# An antibody Fv at the surface of YhbY

The target was YhbY, an RNA-binding protein from Escherichia coli, and the binder was an antibody Fv of 223 residues. Every structure and outcome described here reflects a computed view of the interface, and none was measured in a laboratory.

Target sequence: MNLSTKQKQHLKGLAHPLKPVVLLGSNGLTEGVLAEIEQALEHHELIKVKIATEDRETKTLIVEAIVRETGACNVQVIGKTLVLYRPTKERKISLPR

Starting design: VH: QVQLQESGPGLVKPSETLSLTCTVSGFPISNEHIHWVRQAPGKGLEWLGVISGSGATAYNTPFTSRLTISVDTSKNQFSLKLSSVTAADTAVYYCARWRWAGPDHWGQGTLVTVSS VL: EIVLTQSPDFQSVTPKEKVTITCRASQSVSKSLHWYQQKPDQSPKLLIKHAKTLQSGIPSRFSGSGSGTDFTLTINSLEAEDAATYYCQQDLNPPYTFGQGTKLEIK

Predicted starting complex, target first:
Amino acid sequence: MNLSTKQKQHLKGLAHPLKPVVLLGSNGLTEGVLAEIEQALEHHELIKVKIATEDRETKTLIVEAIVRETGACNVQVIGKTLVLYRPTKERKISLPR
Amino acid sequence: QVQLQESGPGLVKPSETLSLTCTVSGFPISNEHIHWVRQAPGKGLEWLGVISGSGATAYNTPFTSRLTISVDTSKNQFSLKLSSVTAADTAVYYCARWRWAGPDHWGQGTLVTVSS
Amino acid sequence: EIVLTQSPDFQSVTPKEKVTITCRASQSVSKSLHWYQQKPDQSPKLLIKHAKTLQSGIPSRFSGSGSGTDFTLTINSLEAEDAATYYCQQDLNPPYTFGQGTKLEIK
């Protein structure tokens, strides 16, 4: 899924007050964590995921794996927080043109 | 279809640098992870490292000082360089596309022999 | 680094017997453990992912079990074509690691 710069800016604004709903701990991207991310995306469309790793290269690899496995869009990565967006059939979030 | 093909010289002299290329096709590489795995003759499989199409890497601990994995996105090519080789580095070298549940596609492998 | 230790290293088996191969991880890998079969001069072939999910095209005589640190690959009623080397592999976190392998021979 590809989002325009304008659409990403809109989603960043909507995401700013959100709290992370999923935390990746020392066990990494387990099947259970991936299922939590899937459920959160279906319920909210726009979520924050906290990735607790000290290594920048490892964080990048994990973010890429999440995006690939869920089909969600990487809206933003700030520090240890990934902002993900994936629309549902209900289109709970409206995007600008 | 998804294809990965390793290439490089079959023979490398001790103390020199082993250089291999993995050419990929059939998928966009930007978020994909390519792993390098080797197998010495008669021995088991050894994970060397991973690179994404974005250039992010992770290396197996014994290789952190000798191993460099890189990507050229314009050529859909991933490269491996292993410096200061010895006979212990003689192996079949594989590249593989790795989904979170393990490799879903392997190259055919290429034998590299380290010999005088 | 997560070390995977397989048992046995080698086993000579009669066709139609049940074969059990174990893999012990030095720390929990949850269900991020996979089993491969490798025949001579071939690339490894994925048999089972996530401890127990049988891959498409793999005969139902293969099964996997376990979670955390202790895992088992079972071949019910071994066939001659199952002579190969078997590896467990974890990919919870880098560095990813393989077990040392278990070689099965017929007879």

Residues are numbered sequentially along each chain, not by an antibody scheme. Binder residues are marked heavy or light, and residues without a chain name belong to the target.

The starting design sat across a helical face of YhbY and a neighbouring loop. Heavy His33, heavy Ser52 and heavy Ser54 hydrogen-bonded to target Glu64, while heavy His33 and heavy Ala56 rested against Leu61. The backbones of heavy Asn31 and heavy Thr57 bonded to Arg68 and Glu57, respectively. From CDR-H3, heavy Arg99 lay beside Arg68, and heavy Trp100 met Leu29 and Glu69. Light Leu92 and light Asn93 reached the target loop around Ser26 and Asn27.

Each variant was made from, and compared with, the best design up to that point, called the parent.

## 1. Heavy R99E

Heavy R99E reversed the charge of a CDR-H3 arginine that lay against the similarly positive target Arg68. Predicted target engagement was reduced, and the parent was kept. The binder adopted a different pose, in which the glutamate found no lasting partner. Opposite charges might have attracted, but no salt bridge formed, suggesting that the arginine had offered more than repulsion.

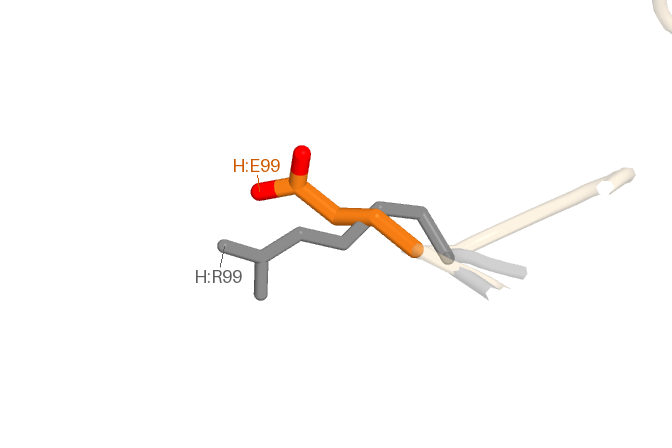
Heavy R99E, with the old binder laid onto the new pose, the old side chain gray and the new one orange; target residues, blue in close-ups, are too distant to be drawn here. Only one of the repeated predictions is pictured each time, with dashes for its possible hydrogen bonds; the text counts only contacts that most of the models share.

## 2. Heavy S54N + A56I

Both mutations fell in CDR-H2, where heavy Ser54 bonded to Glu64 and heavy Ala56 rested on Thr60 and Leu61. Predicted binding was worse than that of the parent, and neither was retained. The asparagine kept the Glu64 bond and the isoleucine additionally reached Glu57, but the backbone bond from heavy Thr57 to Glu57 disappeared. Extra bulk at either position may have displaced a closely fitting loop.

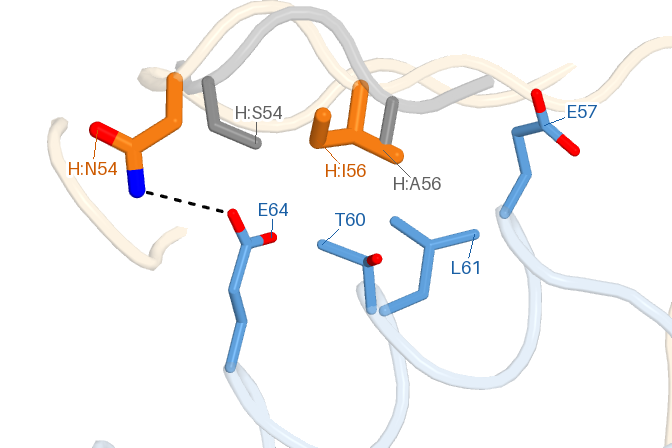
Heavy S54N + A56I beside target Glu57, Thr60, Leu61 and Glu64.

## 3. Heavy E32S + light N93L

This variant replaced heavy Glu32 in CDR-H1, which grazed Arg68, and light Asn93 in CDR-L3, which bonded to the backbone of Ser26. The modelled grip loosened sharply, so the parent stayed. No reliable pose emerged. Leucine cannot make a side-chain hydrogen bond, and serine removes a negative charge near Arg68, but the two effects could not be separated.

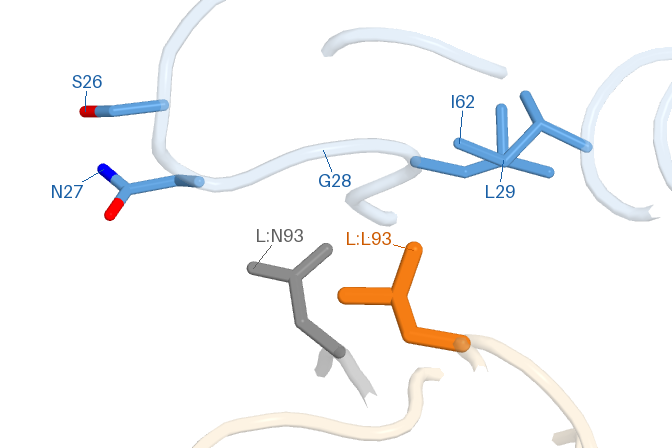
Light N93L with target Ser26, Asn27, Gly28, Leu29 and Ile62.

## 4. Heavy W100I

Heavy W100I put a smaller, branched side chain into CDR-H3. The tryptophan had lain against Leu29 and Glu69, bonding to the backbone of Leu29 and, through its own backbone, to Glu69. Computed engagement improved, and this variant became the parent.

Heavy Ile100 gave up those hydrogen bonds but nestled among Leu29, Thr30, Glu31, Leu34 and Glu69. Light His50 in CDR-L2 also came against Glu31 and bonded to it. An aliphatic side chain probably fitted the leucine-lined patch better than the broad indole ring.

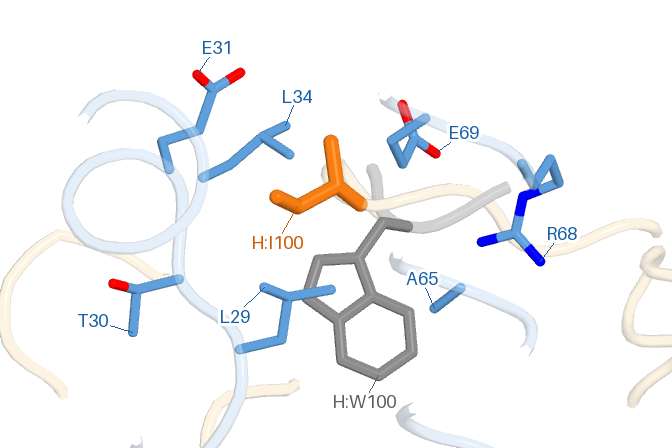
Heavy W100I among target Leu29, Thr30, Glu31, Leu34 and Glu69.

## 5. Heavy H33L

In CDR-H1, heavy H33L replaced the histidine that leaned on Leu61 and bonded to Glu64. Binding was predicted to be far worse than that of the parent, and the mutation was dropped. The binder could not be placed with confidence. Leucine offers a nonpolar surface but no side-chain hydrogen-bond donor, so leaving the Glu64 carboxylate less well partnered was a plausible cause.

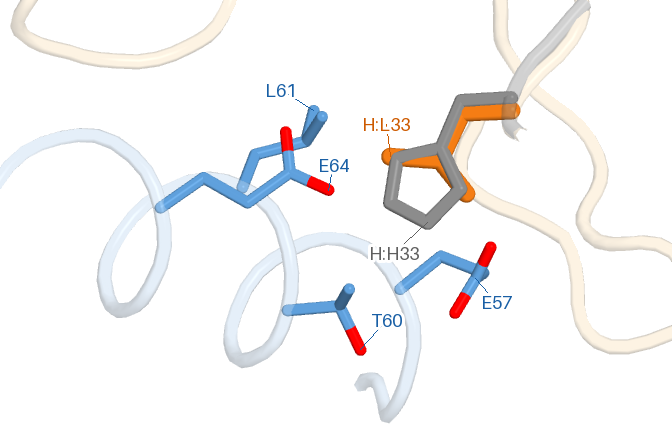
Heavy H33L near target Glu57, Thr60, Leu61 and Glu64, with the old binder laid onto the new pose.

## 6. Light P94F

Light P94F placed an aromatic ring in CDR-L3, where the proline had made no consistent contact with the target. The predicted grip neither tightened nor loosened, and the parent was unchanged. Light Phe94 reached Leu61, a chemically suitable partner, but that contact alone apparently added little.

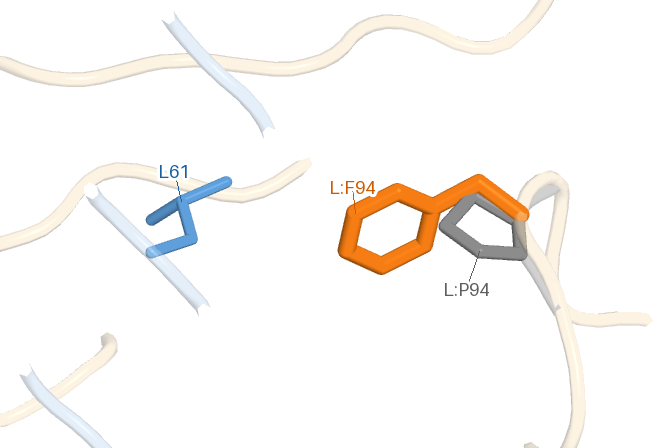
Light P94F beside target Leu61.

## 7. Heavy S52N

Heavy S52N exchanged a CDR-H2 hydroxyl, hydrogen-bonded to Glu64, for a larger amide. Modelled engagement was reduced relative to the parent, which was kept. The pose changed, and heavy Asn52 lay against Glu57 and bonded there instead. The amide may have been too long to take the serine's place beside Glu64.

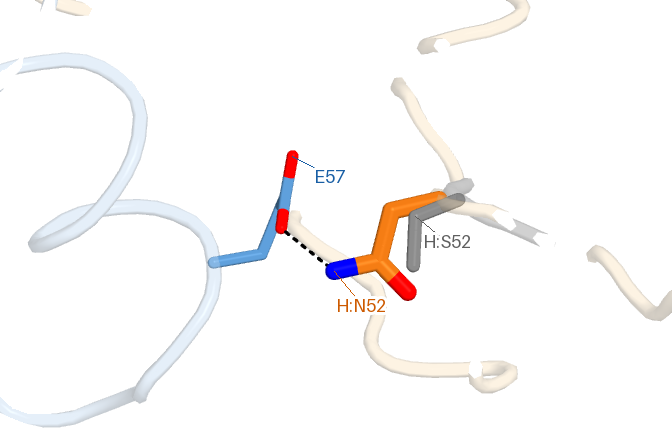
Heavy S52N and target Glu57, with the old binder laid onto the new pose.

## 8. Heavy A101L + light P94F

These mutations enlarged heavy Ala101 in CDR-H3 and light Pro94 in CDR-L3, neither of which had a persistent target contact. Expected binding was on par with that of the parent, and the pair was not adopted. The leucine met Glu31 and the phenylalanine met Leu61. However, heavy Ile100 lost Thr30 and Glu31, and heavy Asn31 lost a contact with Glu64, so gains and losses may have cancelled.

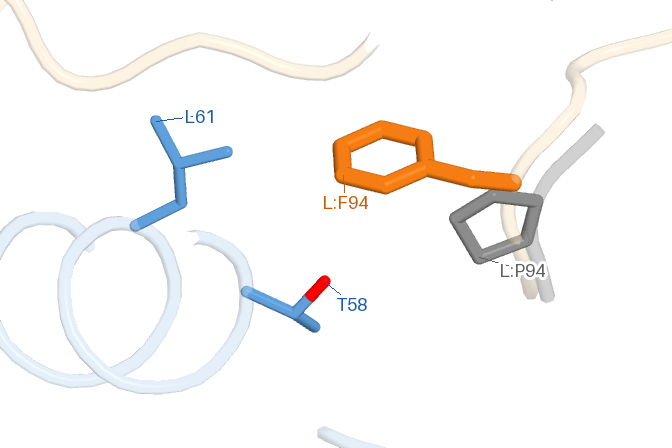
Light P94F beside target Thr58 and Leu61.

## 9. Heavy S52K

Heavy S52K put a long, positive side chain in place of the CDR-H2 serine bonded to Glu64. The computed grip loosened greatly, and the serine stayed. In the altered pose, the lysine only brushed Glu64. Together with the asparagine variant, this suggested that small size mattered more here than complementary charge.

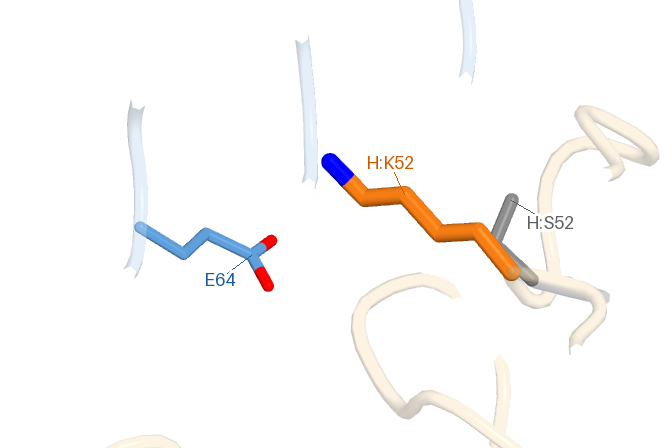
Heavy S52K and target Glu64, with the old binder laid onto the new pose.

## 10. Heavy H33Q + W98F

This variant changed heavy His33, the partner of Leu61 and Glu64, along with heavy Trp98 in CDR-H3, which grazed Arg68. Predicted engagement was reduced, leaving the parent in place.

The glutamine stayed against Leu61 but bonded to that residue's backbone instead of to Glu64, while the phenylalanine still only grazed Arg68. Heavy Ile100 traded Thr30 and Glu31 for Ala65, light Leu92 reached Thr30, and heavy Asn31 left Glu64. Weaker attachment around Glu64 was a likely cost, although neither mutation was tested alone on this parent.

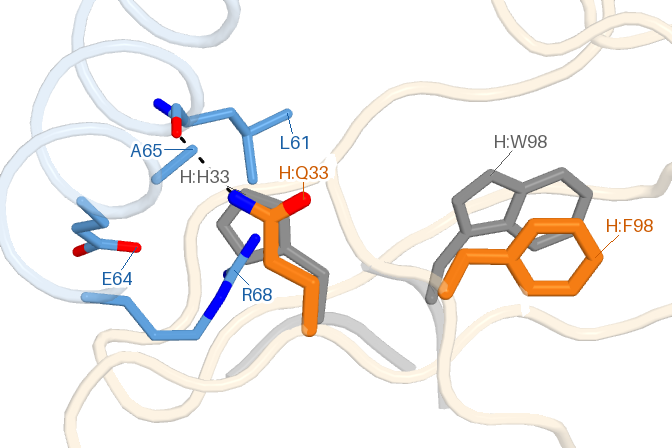
Heavy H33Q + W98F with target Leu61, Glu64, Ala65 and Arg68.

## 11. Heavy R99W

Heavy R99W substituted a bulky, neutral ring for the CDR-H3 arginine alongside Arg68. Modelled binding was far worse than that of the parent, and the arginine was retained. No dependable pose was available to explain the loss. As with glutamate, removing the neighbouring like charge brought no benefit, perhaps because the arginine's long, flexible side chain helped to seat the loop.

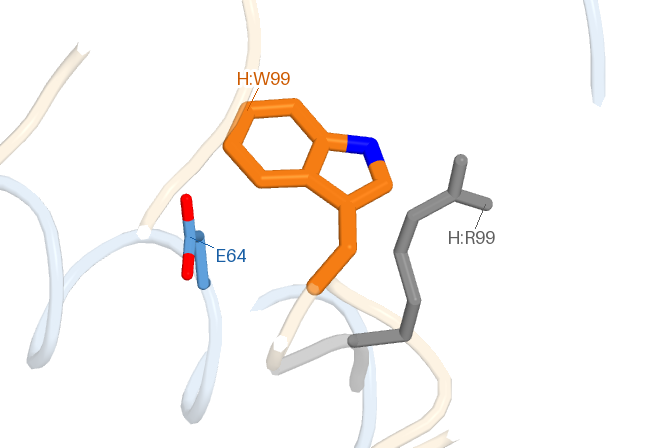
Heavy R99W near target Glu64, with the old binder laid onto the new pose.

## 12. Heavy T57S

Heavy T57S removed a methyl group from the CDR-H2 residue whose backbone bonded to target Glu57. The predicted grip was essentially unchanged, and the parent stood. Serine preserved the bond, as would be expected for a main-chain interaction. Heavy Asn31 slipped from Glu64 and heavy Ile100 from Glu31, apparently at little cost.

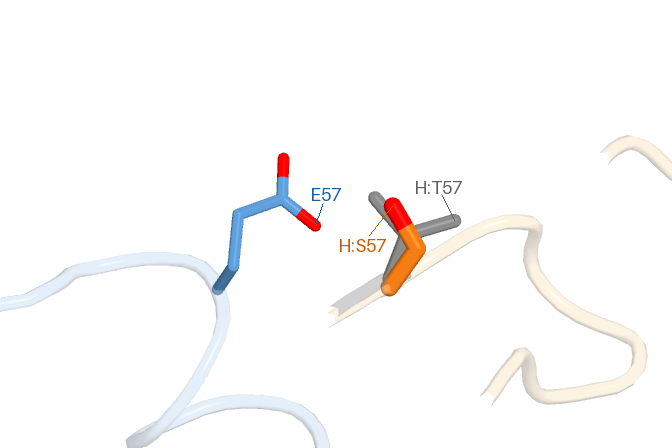
Heavy T57S beside target Glu57.

## 13. Heavy H33L + W98F

Here leucine replaced heavy His33, which met Leu61 and Glu64, and phenylalanine replaced heavy Trp98, at the fringe of Arg68. Computed engagement was reduced, and the pair was set aside.

The leucine only skimmed Leu61, Ala65 and Arg68, and the phenylalanine remained peripheral. Salt bridges appeared from heavy Glu32 to Arg68 and from heavy Arg99 to Glu69, while heavy Arg99 left Arg68. Heavy Asn31 came to rest on Arg68 but lost its backbone bond there and its contact with Glu64. The new ion pairs apparently could not make up for these losses and the missing histidine bond.

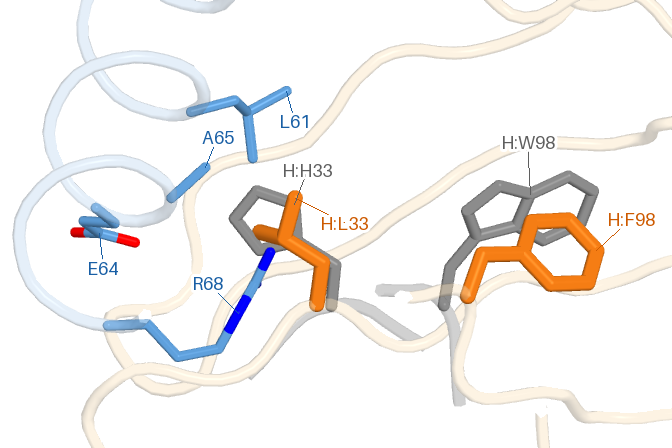
Heavy H33L + W98F with target Leu61, Glu64, Ala65 and Arg68.

## 14. Heavy E32Y + R99Q

These mutations neutralized heavy Glu32 and heavy Arg99, both of which lay against Arg68 in the parent. Predicted binding was far worse, and neither was carried forward. The binder shifted pose, and neither new side chain held a steady contact. The original pair probably helped to position the heavy chain around Arg68, though their shares in the loss were unresolved.

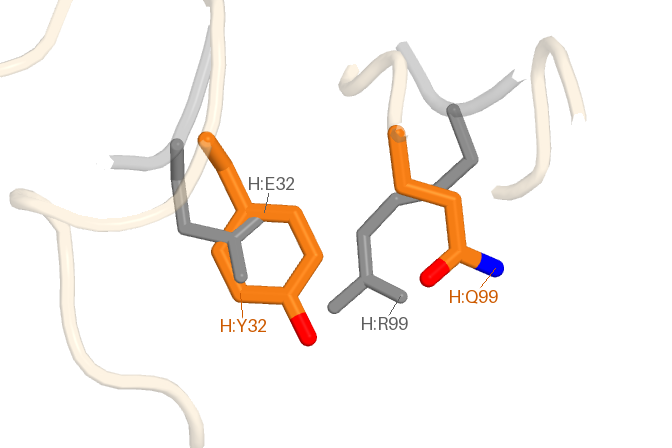
Heavy E32Y + R99Q, with the old binder laid onto the new pose and no target residue near enough to be drawn.

## 15. Heavy A58K + light P94F

Lysine replaced heavy Ala58 in CDR-H2, which scarcely reached Leu61, and phenylalanine replaced light Pro94, which had no regular partner. The modelled grip tightened, and the variant became the parent with both mutations.

Heavy Lys58 formed a salt bridge with Asp55 and lay along Glu57 and Leu61, while light Phe94 covered Thr58 and Leu61. Because light P94F alone had made little difference, the gain probably depended on the longer side chain at heavy position 58, either by itself or in concert with the ring.

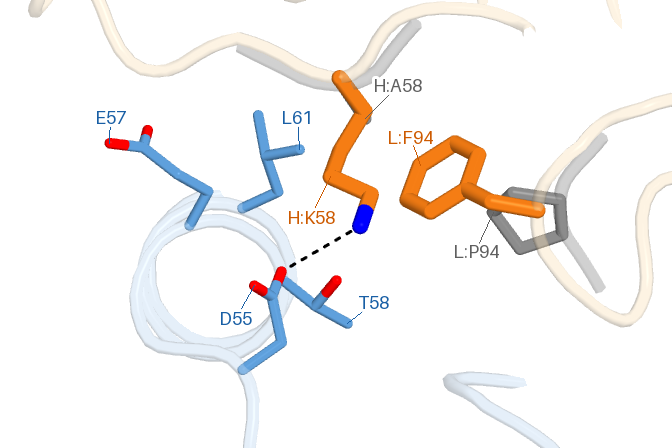
Heavy A58K + light P94F with target Asp55, Glu57, Thr58 and Leu61.

## 16. Heavy K58I + I100M

This variant replaced heavy Lys58, which bridged to Asp55 and lay on Glu57 and Leu61, and heavy Ile100, seated in the patch around Leu29 and Leu34. Predicted engagement was comparable to that of the parent, which was kept.

Heavy Ile58 retained Glu57 and Leu61 without the salt bridge. Heavy Met100 held Leu29, Glu31, Leu34 and Glu69, losing Thr30 but bonding to Glu69 through its backbone. Either the salt bridge mattered less than the packing, or the methionine compensated for its loss.

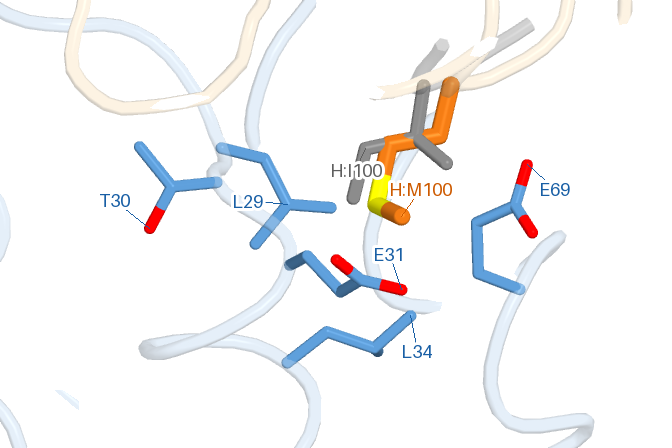
Heavy I100M among target Leu29, Thr30, Glu31, Leu34 and Glu69.

## 17. Heavy W98F

Heavy W98F, now on its own, shrank the CDR-H3 aromatic residue that grazed Arg68. Computed binding was better than that of the parent, and the mutation was carried forward.

The phenylalanine touched Arg68 just as faintly, so its own contacts did not explain the gain. Elsewhere, heavy Ile100 gained a backbone bond to Glu69 and lost Thr30, and heavy Lys58 left Glu57. The smaller ring may have let CDR-H3 settle differently. This result also pointed to the histidine replacements as the likelier liability in variants 10 and 13, although their parent differed.

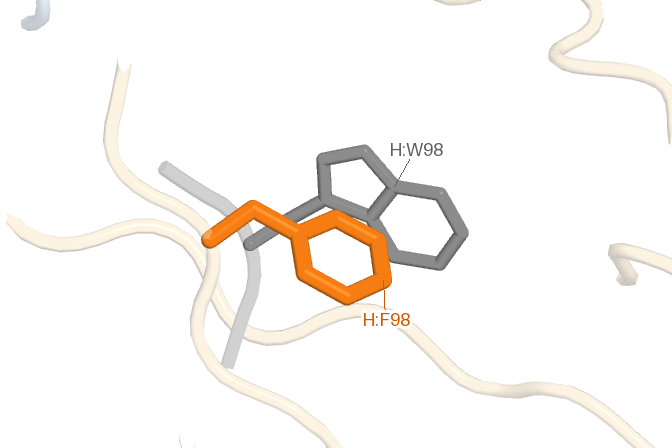
Heavy W98F, with no target residue near enough to be drawn.

## 18. Light N93K + F94L

In CDR-L3, these mutations replaced light Asn93, which lay against Asn27 and bonded to it, and light Phe94, which covered Thr58 and Leu61. The predicted grip probably loosened, and the parent stayed. The lysine merely brushed Ser26 and the leucine Leu61, although heavy Lys58 regained Glu57 and heavy Ile100 regained Thr30. Any loss could have come from the missing amide bond, the smaller nonpolar surface or both.

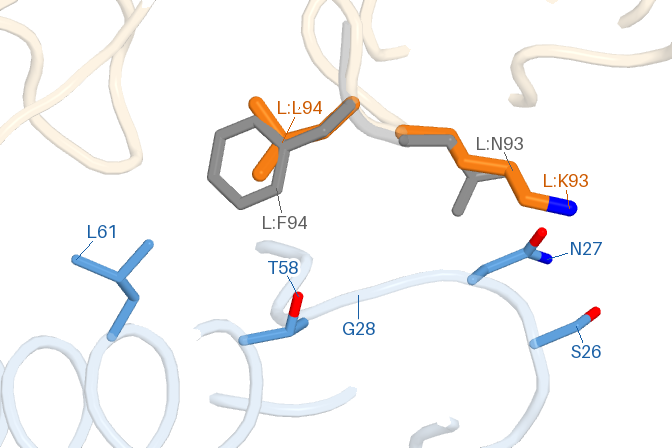
Light N93K + F94L with target Ser26, Asn27, Gly28, Thr58 and Leu61.

## 19. Heavy S54V + I100A

Valine replaced heavy Ser54, a hydrogen-bond partner of Glu64, and alanine replaced heavy Ile100, which lay among Leu29, Glu31, Leu34 and Glu69. Modelled engagement was greatly reduced, and the parent was retained.

The valine only skimmed Thr60 and Glu64, and the alanine kept just the backbone bond to Glu69. Heavy Asn31 left Glu64, and the bonds from light Leu92 to Gly28 and from light Asn93 to Asn27 vanished. A polar anchor and a nonpolar one seemed to have been weakened together, so neither mutation could be blamed alone.

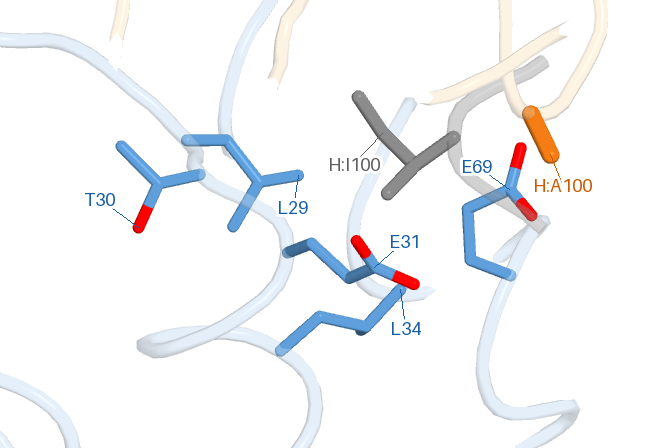
Heavy I100A among target Leu29, Thr30, Glu31, Leu34 and Glu69.

## The resulting design and the preferences of YhbY

The best design overall was variant 17, which carried heavy A58K + W98F + W100I and light P94F. Its predicted binding was far better than that of the starting design, and its interface was modelled with confidence.

Final design: VH: QVQLQESGPGLVKPSETLSLTCTVSGFPISNEHIHWVRQAPGKGLEWLGVISGSGATKYNTPFTSRLTISVDTSKNQFSLKLSSVTAADTAVYYCARFRIAGPDHWGQGTLVTVSS VL: EIVLTQSPDFQSVTPKEKVTITCRASQSVSKSLHWYQQKPDQSPKLLIKHAKTLQSGIPSRFSGSGSGTDFTLTINSLEAEDAATYYCQQDLNFPYTFGQGTKLEIK

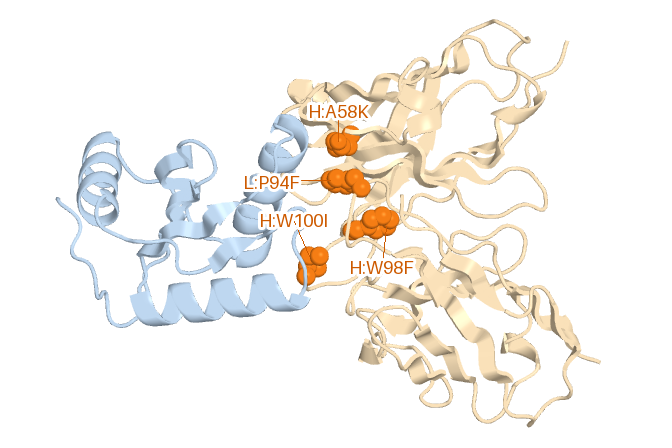
The whole final complex, with the target pale blue, the binder pale orange and the side chains that differ from the start as orange spheres.

The predictions favored a closely fitted group of hydrogen-bond donors around target Glu64: histidine at heavy 33 and small serines at heavy 52 and 54. Beside it, Leu61 was best covered by a compact heavy Ala56, an aromatic light Phe94 and a longer side chain at heavy 58, where lysine also reached Asp55.

At the patch around Leu29 and Leu34, they favored a medium-sized aliphatic residue at heavy 100, namely isoleucine or possibly methionine, with the CDR-H3 backbone bonded to Glu69. Phenylalanine was preferred to tryptophan at heavy 98. Heavy Glu32 and heavy Arg99 were best left beside Arg68, and light Asn93 beside Asn27, although the evidence for the glutamate and asparagine came only from paired mutations.

The changes to avoid, by these predictions, were enlarging the serines around Glu64, replacing its donors with nonpolar residues, and exchanging heavy Arg99 merely because it faced a like charge. At heavy 100, tryptophan appeared too bulky, and alanine was probably too small to fill the patch.